# Substitutions in a nanobody directed at a Bacillales carrier domain

The target was a carrier domain-containing protein from Bacillales, and the sequence used may represent one domain of it. The site was a largely hydrophobic helical surface and an adjoining loop.

Target sequence: MTLDDFRSMVSEISNIPLEKIQNHSSFQEDLGMDSLSMVNLIIEISKRFGLDLGTIQSFEDIKSVENLYRTLTGGRSL

Starting nanobody (VHH): QVQLQESGGGLVQAGGSLRLSCAASGRISSTYAMGWFRQAPGKEREFVAAITLSDGSTKYVDSVKGRFTISRDNSKNTVYLEMNSLKPEDTAVYYCGAFHEYLIDVPLPFFVDYWGQGTQVTVSS

Structure prediction before any mutation:
């Protein structure tokens, strides 16, 4: 899964238009997501792709689109 | 709307025991875990223990394993933390929290959907 594929999935799950979602976008500050929406996003992504949430160690790991992508996928195109 | 209320805190000597209770008003989904976090003065809130409401699976922070036991009473929407062999380092405000059970292996305070008001536990040497 590429970062572009990941951004598309974030758009689908969050209902935020894809054109508003940049790689460096902060979920809360830039995209206006509240904590419940972020939790739901993370759970849904993990379930859809069988990703290990055990790599999340702090808020820094989940605060932006690219940080979440790197944390869950190791930055690899799968 | 879910509200959580803690009770059972207090002052105890080192080596002593306390039992904390957290009662939920309203019904919490069976896809949730309930648990305990604590915050010592000047420190960040940290995870202590949690139990899933679906099947009763438990998770503990390493520093309390063998000393603390979490349990639940689903008929009363209540979880308990039995704290034994208490140490001064256990002194903190203990908060009840409820969060999605899928996150039990990553119990960051950010993921908690519902918090209690906290109950003070003080362990004197």
């Amino acid at each position: 899964m590429t970062l572009d594929d990941f951004r598309s999935m974030v758009s689908e799950i969050s209902n935020i238009p894809l054109e508003k979602i940049q790689n460096h976008s902060s979920f809360q500050e830039d995209l206006g997501m509240d904590s419940l929406s972020m939790v739901n996003l993370i759970i849904e992504i993990s379930k859809r792709f069988g990703l290990d949430l055990g790599t999340i160690q702090s808020f820094e790991d989940i605060k932006s689109v690219e940080n979440l992508y790197r944390t869950l996928t190791g930055g690899r195109s799968l | 709307q879910v509200q959580l209320q803690e009770s059972g805190g207090g002052l105890v000597q080192a080596g002593g025991s306390l039992r904390l209770s957290c009662a939920a008003s309203g019904r919490i989904s069976s896809t949730y875990a309930m648990g305990w976090f604590r915050q010592a003065p000047g420190k960040e809130r940290e995870f202590v223990a949690a139990i899933t409401l679906s099947d009763g699976s438990t998770k503990y922070v390493d520093s309390v394993k063998g000393r603390f036991t979490i349990s639940r009473d689903n008929s009363k929407n209540t979880v308990y933390l039995e704290m034994n062999s208490l140490k001064p380092e256990d002194t903190a405000v203990y908060y009840c929290g409820a969060f999605h059970e899928y996150l039990i292996d990553v119990p960051l305070p950010f993921f908690v959907d519902y918090w209690g008001q906290g109950t003070q536990v003080t362990v004197s040497s």

All structures and binding outcomes were computer predictions rather than measurements. Residues were numbered sequentially along each chain, not by an antibody scheme.

The starting nanobody engaged the site through CDR3, where every substitution lay. Its H100, Y102 and L103 gathered around target I43, V106 and L108 lay along the target loop, and F110 and F111 covered the neighboring hydrophobic surface. Each mutant was compared with the parent, meaning the best design up to that point.

## Mutant 1

Per the model, binding after Y102S/L103V/F111V/D113E fell far below that of the parent. Binder Y102 had rested against target I43, S46, K47 and L53 and hydrogen-bonded to S46, while F111 had covered V39, I42, I56 and I62. The mutant could not be placed reliably, perhaps because shrinking both aromatics and L103 removed too much nonpolar surface.

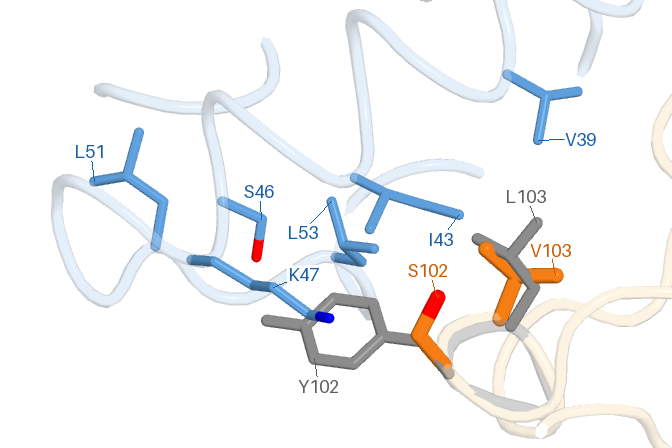
Y102S/L103V overlaid on the parent pose near target I43, S46 and L53, with old side chains gray, new ones orange and target residues blue. Only one of the repeated predictions is pictured each time, with dashes for its possible hydrogen bonds; only those that persist from model to model count as bonds in the text.

## Mutant 2

According to the prediction, Y102H/L103S/F111L/D113N made the binder much worse at holding the target. No dependable binding mode emerged. Histidine and serine were more polar than the residues that had covered target I43, a plausible liability, although the four substitutions could not be separated.

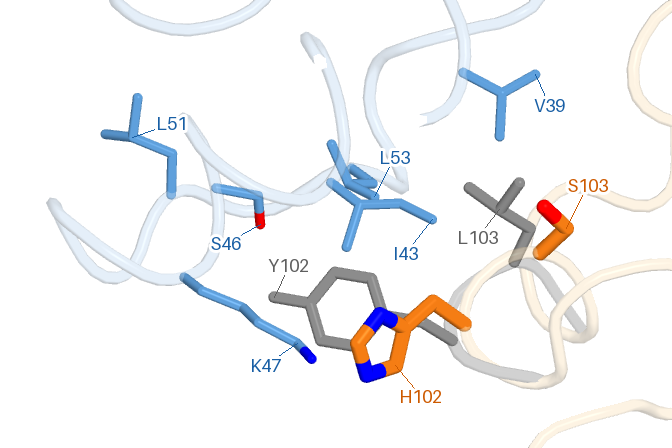
Y102H/L103S overlaid on the parent pose near target I43, S46 and K47.

## Mutant 3

When L103V/L108E/F110Q/F111M was assessed, it was predicted to underperform the parent by a wide margin. Binder F110 had lain against target S35, M38, F59 and I62, and L108 against Q57 and S58. The mutant's position was uncertain, but losing both phenylalanine rings probably left the hydrophobic surface poorly covered.

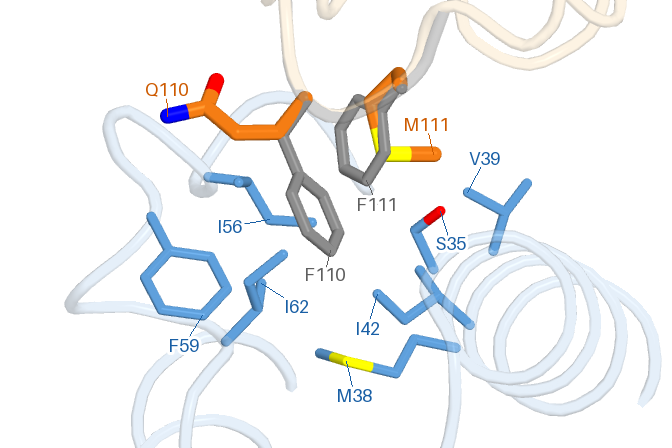
F110Q/F111M overlaid on the parent pose near target M38, V39, F59 and I62.

## Mutant 4

For Y102E/V106N/L108H/F111L, predicted target affinity was far lower than the parent's. Binder Y102 and V106 had both contacted target L53, which offered no side-chain hydrogen bonds to their polar replacements. That mismatch may have contributed, though the new contacts could not be established.

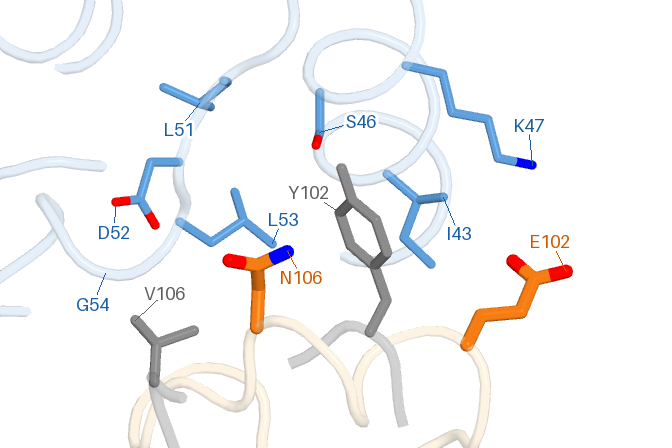
Y102E/V106N shown with target I43, K47 and L53.

## Mutant 5

Modelled binding moved downward after L103Y alone. The leucine had leaned on target I43, and the tyrosine mutant settled into no convincing arrangement. The larger ring may have lacked room among the surrounding side chains of this parent.

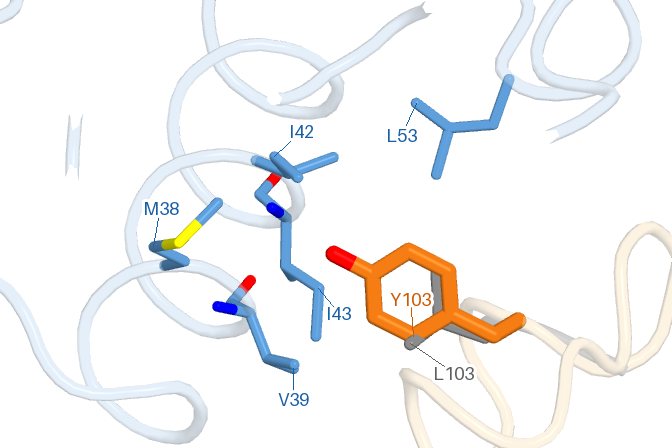
L103Y overlaid on the parent pose near target V39, I42 and I43.

## Mutant 6

Y102E was predicted to make the binder worse at holding the target. Glutamate could in principle have paired with target K47, but no trustworthy complex supported this. The added charge apparently did not compensate for the tyrosine's contacts with I43, S46 and L53.

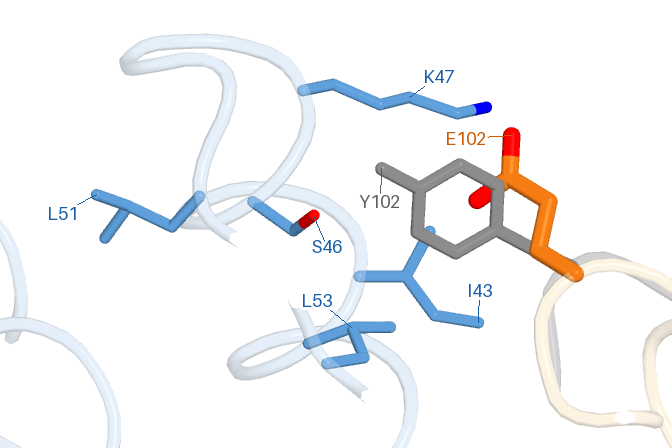
Y102E shown with target I43, S46, K47 and L53.

## Mutant 7

In the computed comparison, V106Q/L108N greatly underperformed the parent. Both nonpolar side chains facing the target loop, at L53 and at Q57 and S58, became amides, and the binder's placement became uncertain. This suggested that at least one of these positions relied on hydrophobic contact or shape, despite the loop's polar residues.

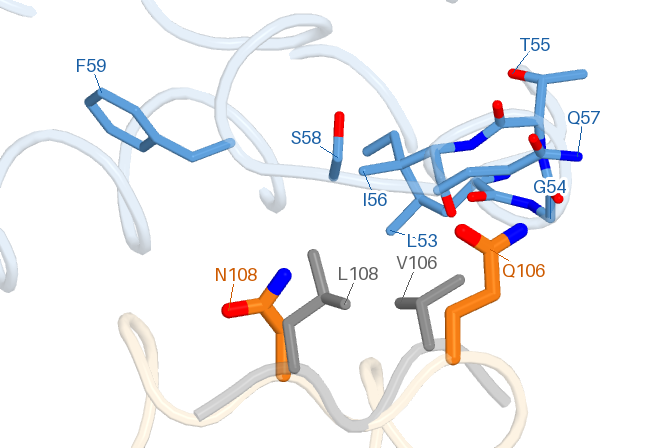
V106Q/L108N overlaid on the parent pose near target L53, Q57 and S58.

## Mutant 8

Variant Y102F had much lower predicted affinity than the parent, and its binding mode was unresolved. Only the hydroxyl was removed, suggesting that the hydrogen bond to target S46 mattered in this parent. The contacts did not explain why phenylalanine fared so poorly when glutamate had caused a more moderate drop.

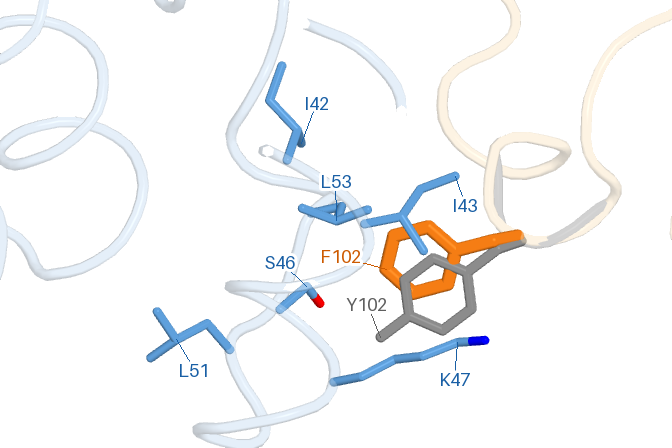
Y102F overlaid on the parent pose near target I43, S46 and K47.

## Mutant 9

Per the model, Y102K/L108Y/F110W/F111E sent binding sharply downward, leaving no reliable structure. In the parent's arrangement, binder K102 would have approached the like-charged target K47, and E111 would have faced hydrophobic V39, I42 and I56. Either could have been costly, as could the added bulk at 108 and 110.

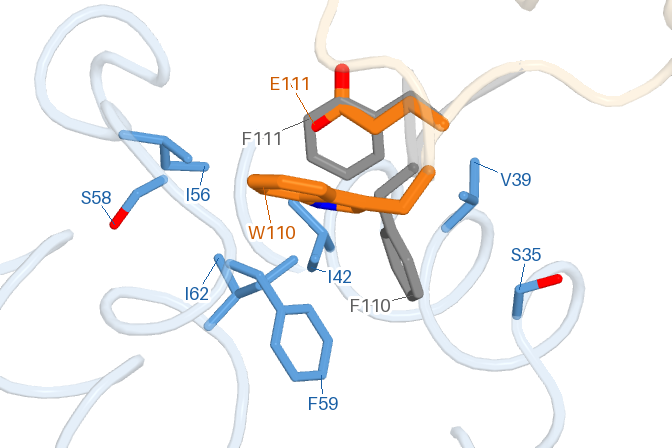
F110W/F111E overlaid on the parent pose near target V39, I42, F59 and I62.

## Mutant 10

According to the prediction, D113V made the binder better at holding the target. Both aspartate and valine only grazed target L36, so the contacts did not account for the gain. Removing a charge beside a leucine may have helped. This mutant became the parent.

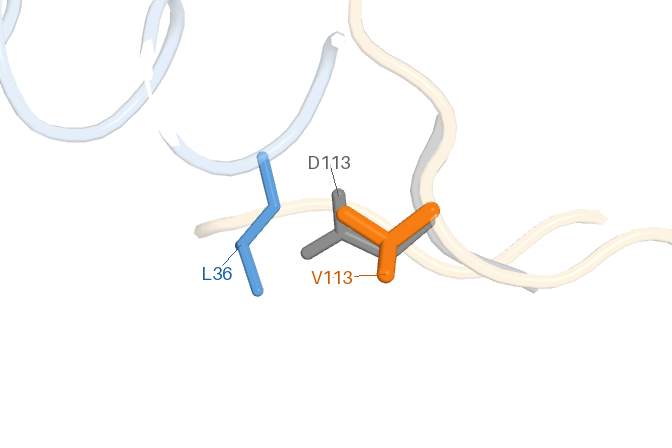
D113V shown with target L36.

## Mutant 11

On assessment, F99K/L103Y/D105S/F111V was predicted to outperform the parent by a wide margin. Whereas binder L103 had contacted only target I43, Y103 spread across V39, I42, I43 and L53 and hydrogen-bonded to the V39 backbone. V111 gave up the phenylalanine's broad contact and merely brushed V39. S105 came lightly against target G54, I56 and Q57, while position 99 remained without stable contact.

Elsewhere, binder P107 gained contact with target Q57 and F110 with V39, while Y102 lost its L53 contact and its hydrogen bond to S46.

Since L103Y alone had been unfavorable, a reasonable inference was that shrinking F111 freed space over target V39 and I42 for the tyrosine. No mutant isolated that pairing, and all four substitutions were carried forward.

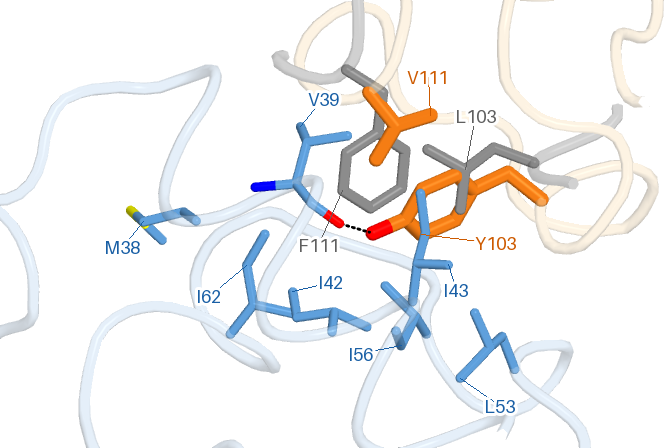
L103Y/F111V shown with target V39, I42, I43 and L53.

## Mutant 12

For L108T/V111I, predicted affinity was far below that of the new parent, and the complex was poorly defined. Threonine may have covered target Q57 and S58 less well than leucine, or isoleucine may have crowded binder Y103 near target V39.

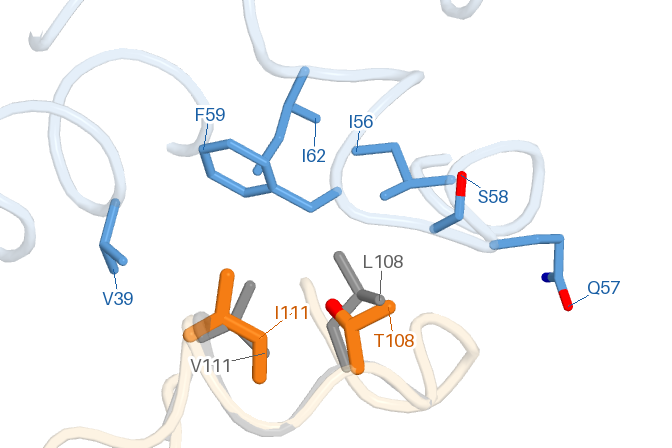
L108T/V111I overlaid on the parent pose near target V39, Q57 and S58.

## Mutant 13

Modelled binding dropped steeply after Y103F/S105E/V106I/L108M. Phenylalanine lacked the hydroxyl needed for the hydrogen bond to the target V39 backbone. The other substitutions altered the surface facing the target loop, including V106's contact with L53 and I56. Without a credible structure, the loss could not be assigned to any one of them.

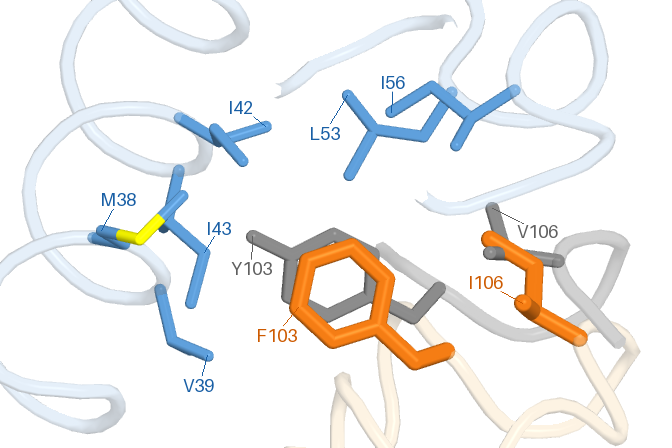
Y103F/V106I shown with target V39, I42, L53 and I56.

## Mutant 14

Y103S/L108W was predicted to leave the binder much worse at holding the target, with no well-defined placement. Serine retained a hydroxyl but was probably too short to reach the target V39 backbone or cover I42, I43 and L53. Tryptophan may also have been too bulky beside Q57 and S58.

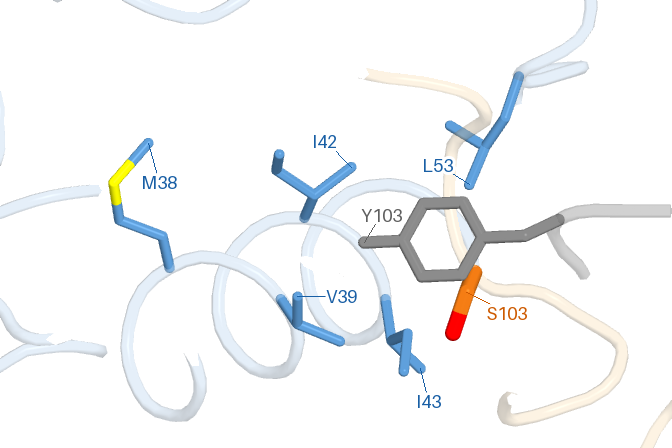
Y103S overlaid on the parent pose near target V39, I42, I43 and L53.

## Mutant 15

When assessed, Y103D/L108E fell far short of the parent in predicted binding, and its contacts could not be determined. Aspartate would have brought a charge into the hydrophobic patch formerly covered by Y103. Glutamate added another where L108 had met the uncharged target Q57 and S58.

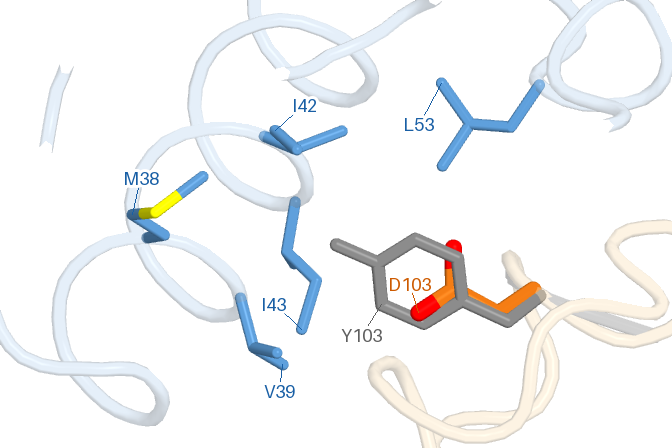
Y103D overlaid on the parent pose near target V39, I42 and L53.

## Mutant 16

Variant Y102L/Y103M/P107I/L108M had much lower computed affinity than the parent and no dependable orientation on the target. All four replacements were nonpolar, so hydrophobicity alone seemed insufficient. Methionine could not reproduce Y103's hydrogen bond, and replacing P107, which had rested on target Q57, may have loosened CDR3.

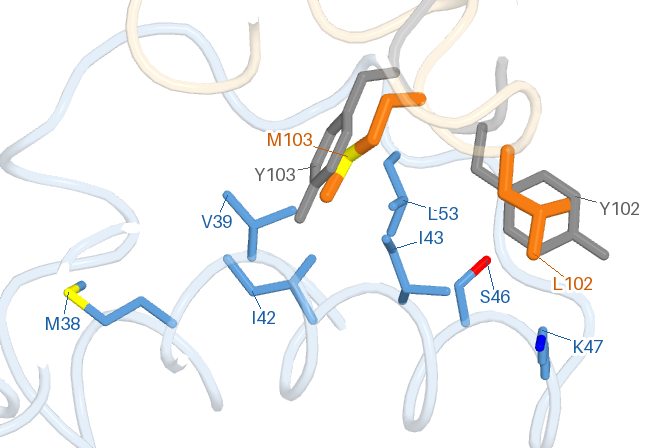
Y102L/Y103M shown with target V39, I42, I43 and K47.

## Mutant 17

Per the model, binding after Y102L/S105K moved upward relative to the parent. Whereas binder S105 had only skimmed the target loop, K105 formed a salt bridge with D52, lay against G54 and made a backbone hydrogen bond to Q57. L102 kept the tyrosine's contact with target K47 but not with I43.

The new loop interactions were a plausible source of the gain, although neither substitution was tested alone. Y102 may have become replaceable because its hydrogen bond to target S46 had already been lost. Both substitutions were retained.

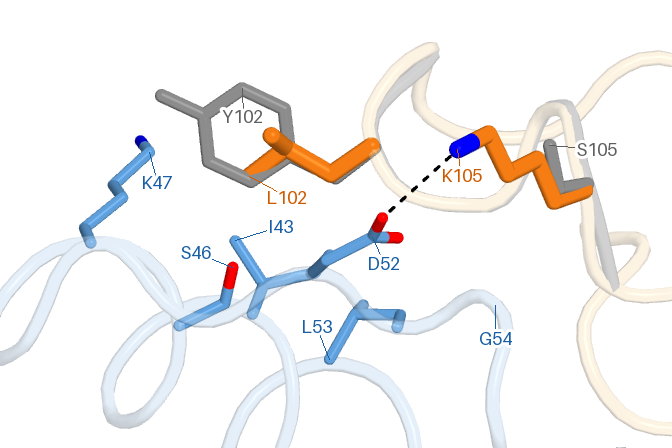
Y102L/S105K shown with target K47, D52 and G54.

## Final design and preferences of the site

Mutant 17 was the best design overall. It differed from the start by F99K/Y102L/L103Y/D105K/F111V/D113V, had a confidently modelled interface and was predicted to bind far better.

Final sequence: QVQLQESGGGLVQAGGSLRLSCAASGRISSTYAMGWFRQAPGKEREFVAAITLSDGSTKYVDSVKGRFTISRDNSKNTVYLEMNSLKPEDTAVYYCGAKHELYIKVPLPFVVVYWGQGTQVTVSS

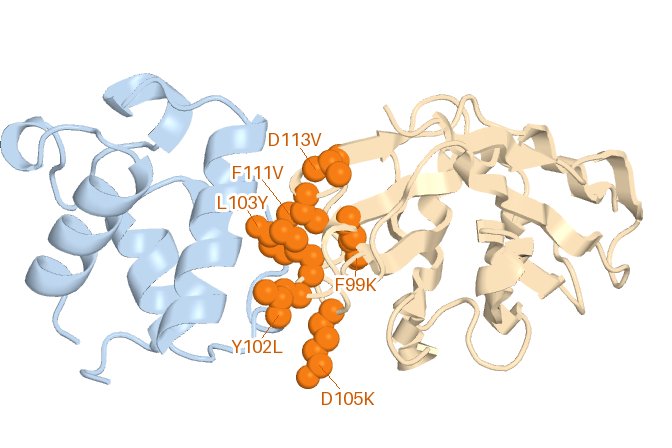
The final complex, with the target pale blue, the binder pale orange and side chains that differ from the start as orange spheres.

The predictions favored aromatic coverage of the target's hydrophobic helical surface. Binder Y103 covered target V39, I42, I43 and L53 and hydrogen-bonded to the backbone, while F110 covered S35, M38, V39, F59 and I62. Tyrosine at 103 was favorable only in designs that also had a small valine at 111. At the margin, binder H100 met target I43 and L102 met K47, and valine was preferred to aspartate at 113.

Along the target loop, the favored arrangement was nonpolar V106, P107 and L108 against target L53, I56, Q57 and S58, with a lysine at binder position 105 reaching target D52.

The predictions argued against placing charged or small polar side chains over the hydrophobic surface, combining Y103 with a large residue at 111, or replacing Y103 once it was established. Every mutant that changed L108 or F110 also lost predicted affinity, although each carried other substitutions, so the case for keeping these two rested on their contacts and on combined changes.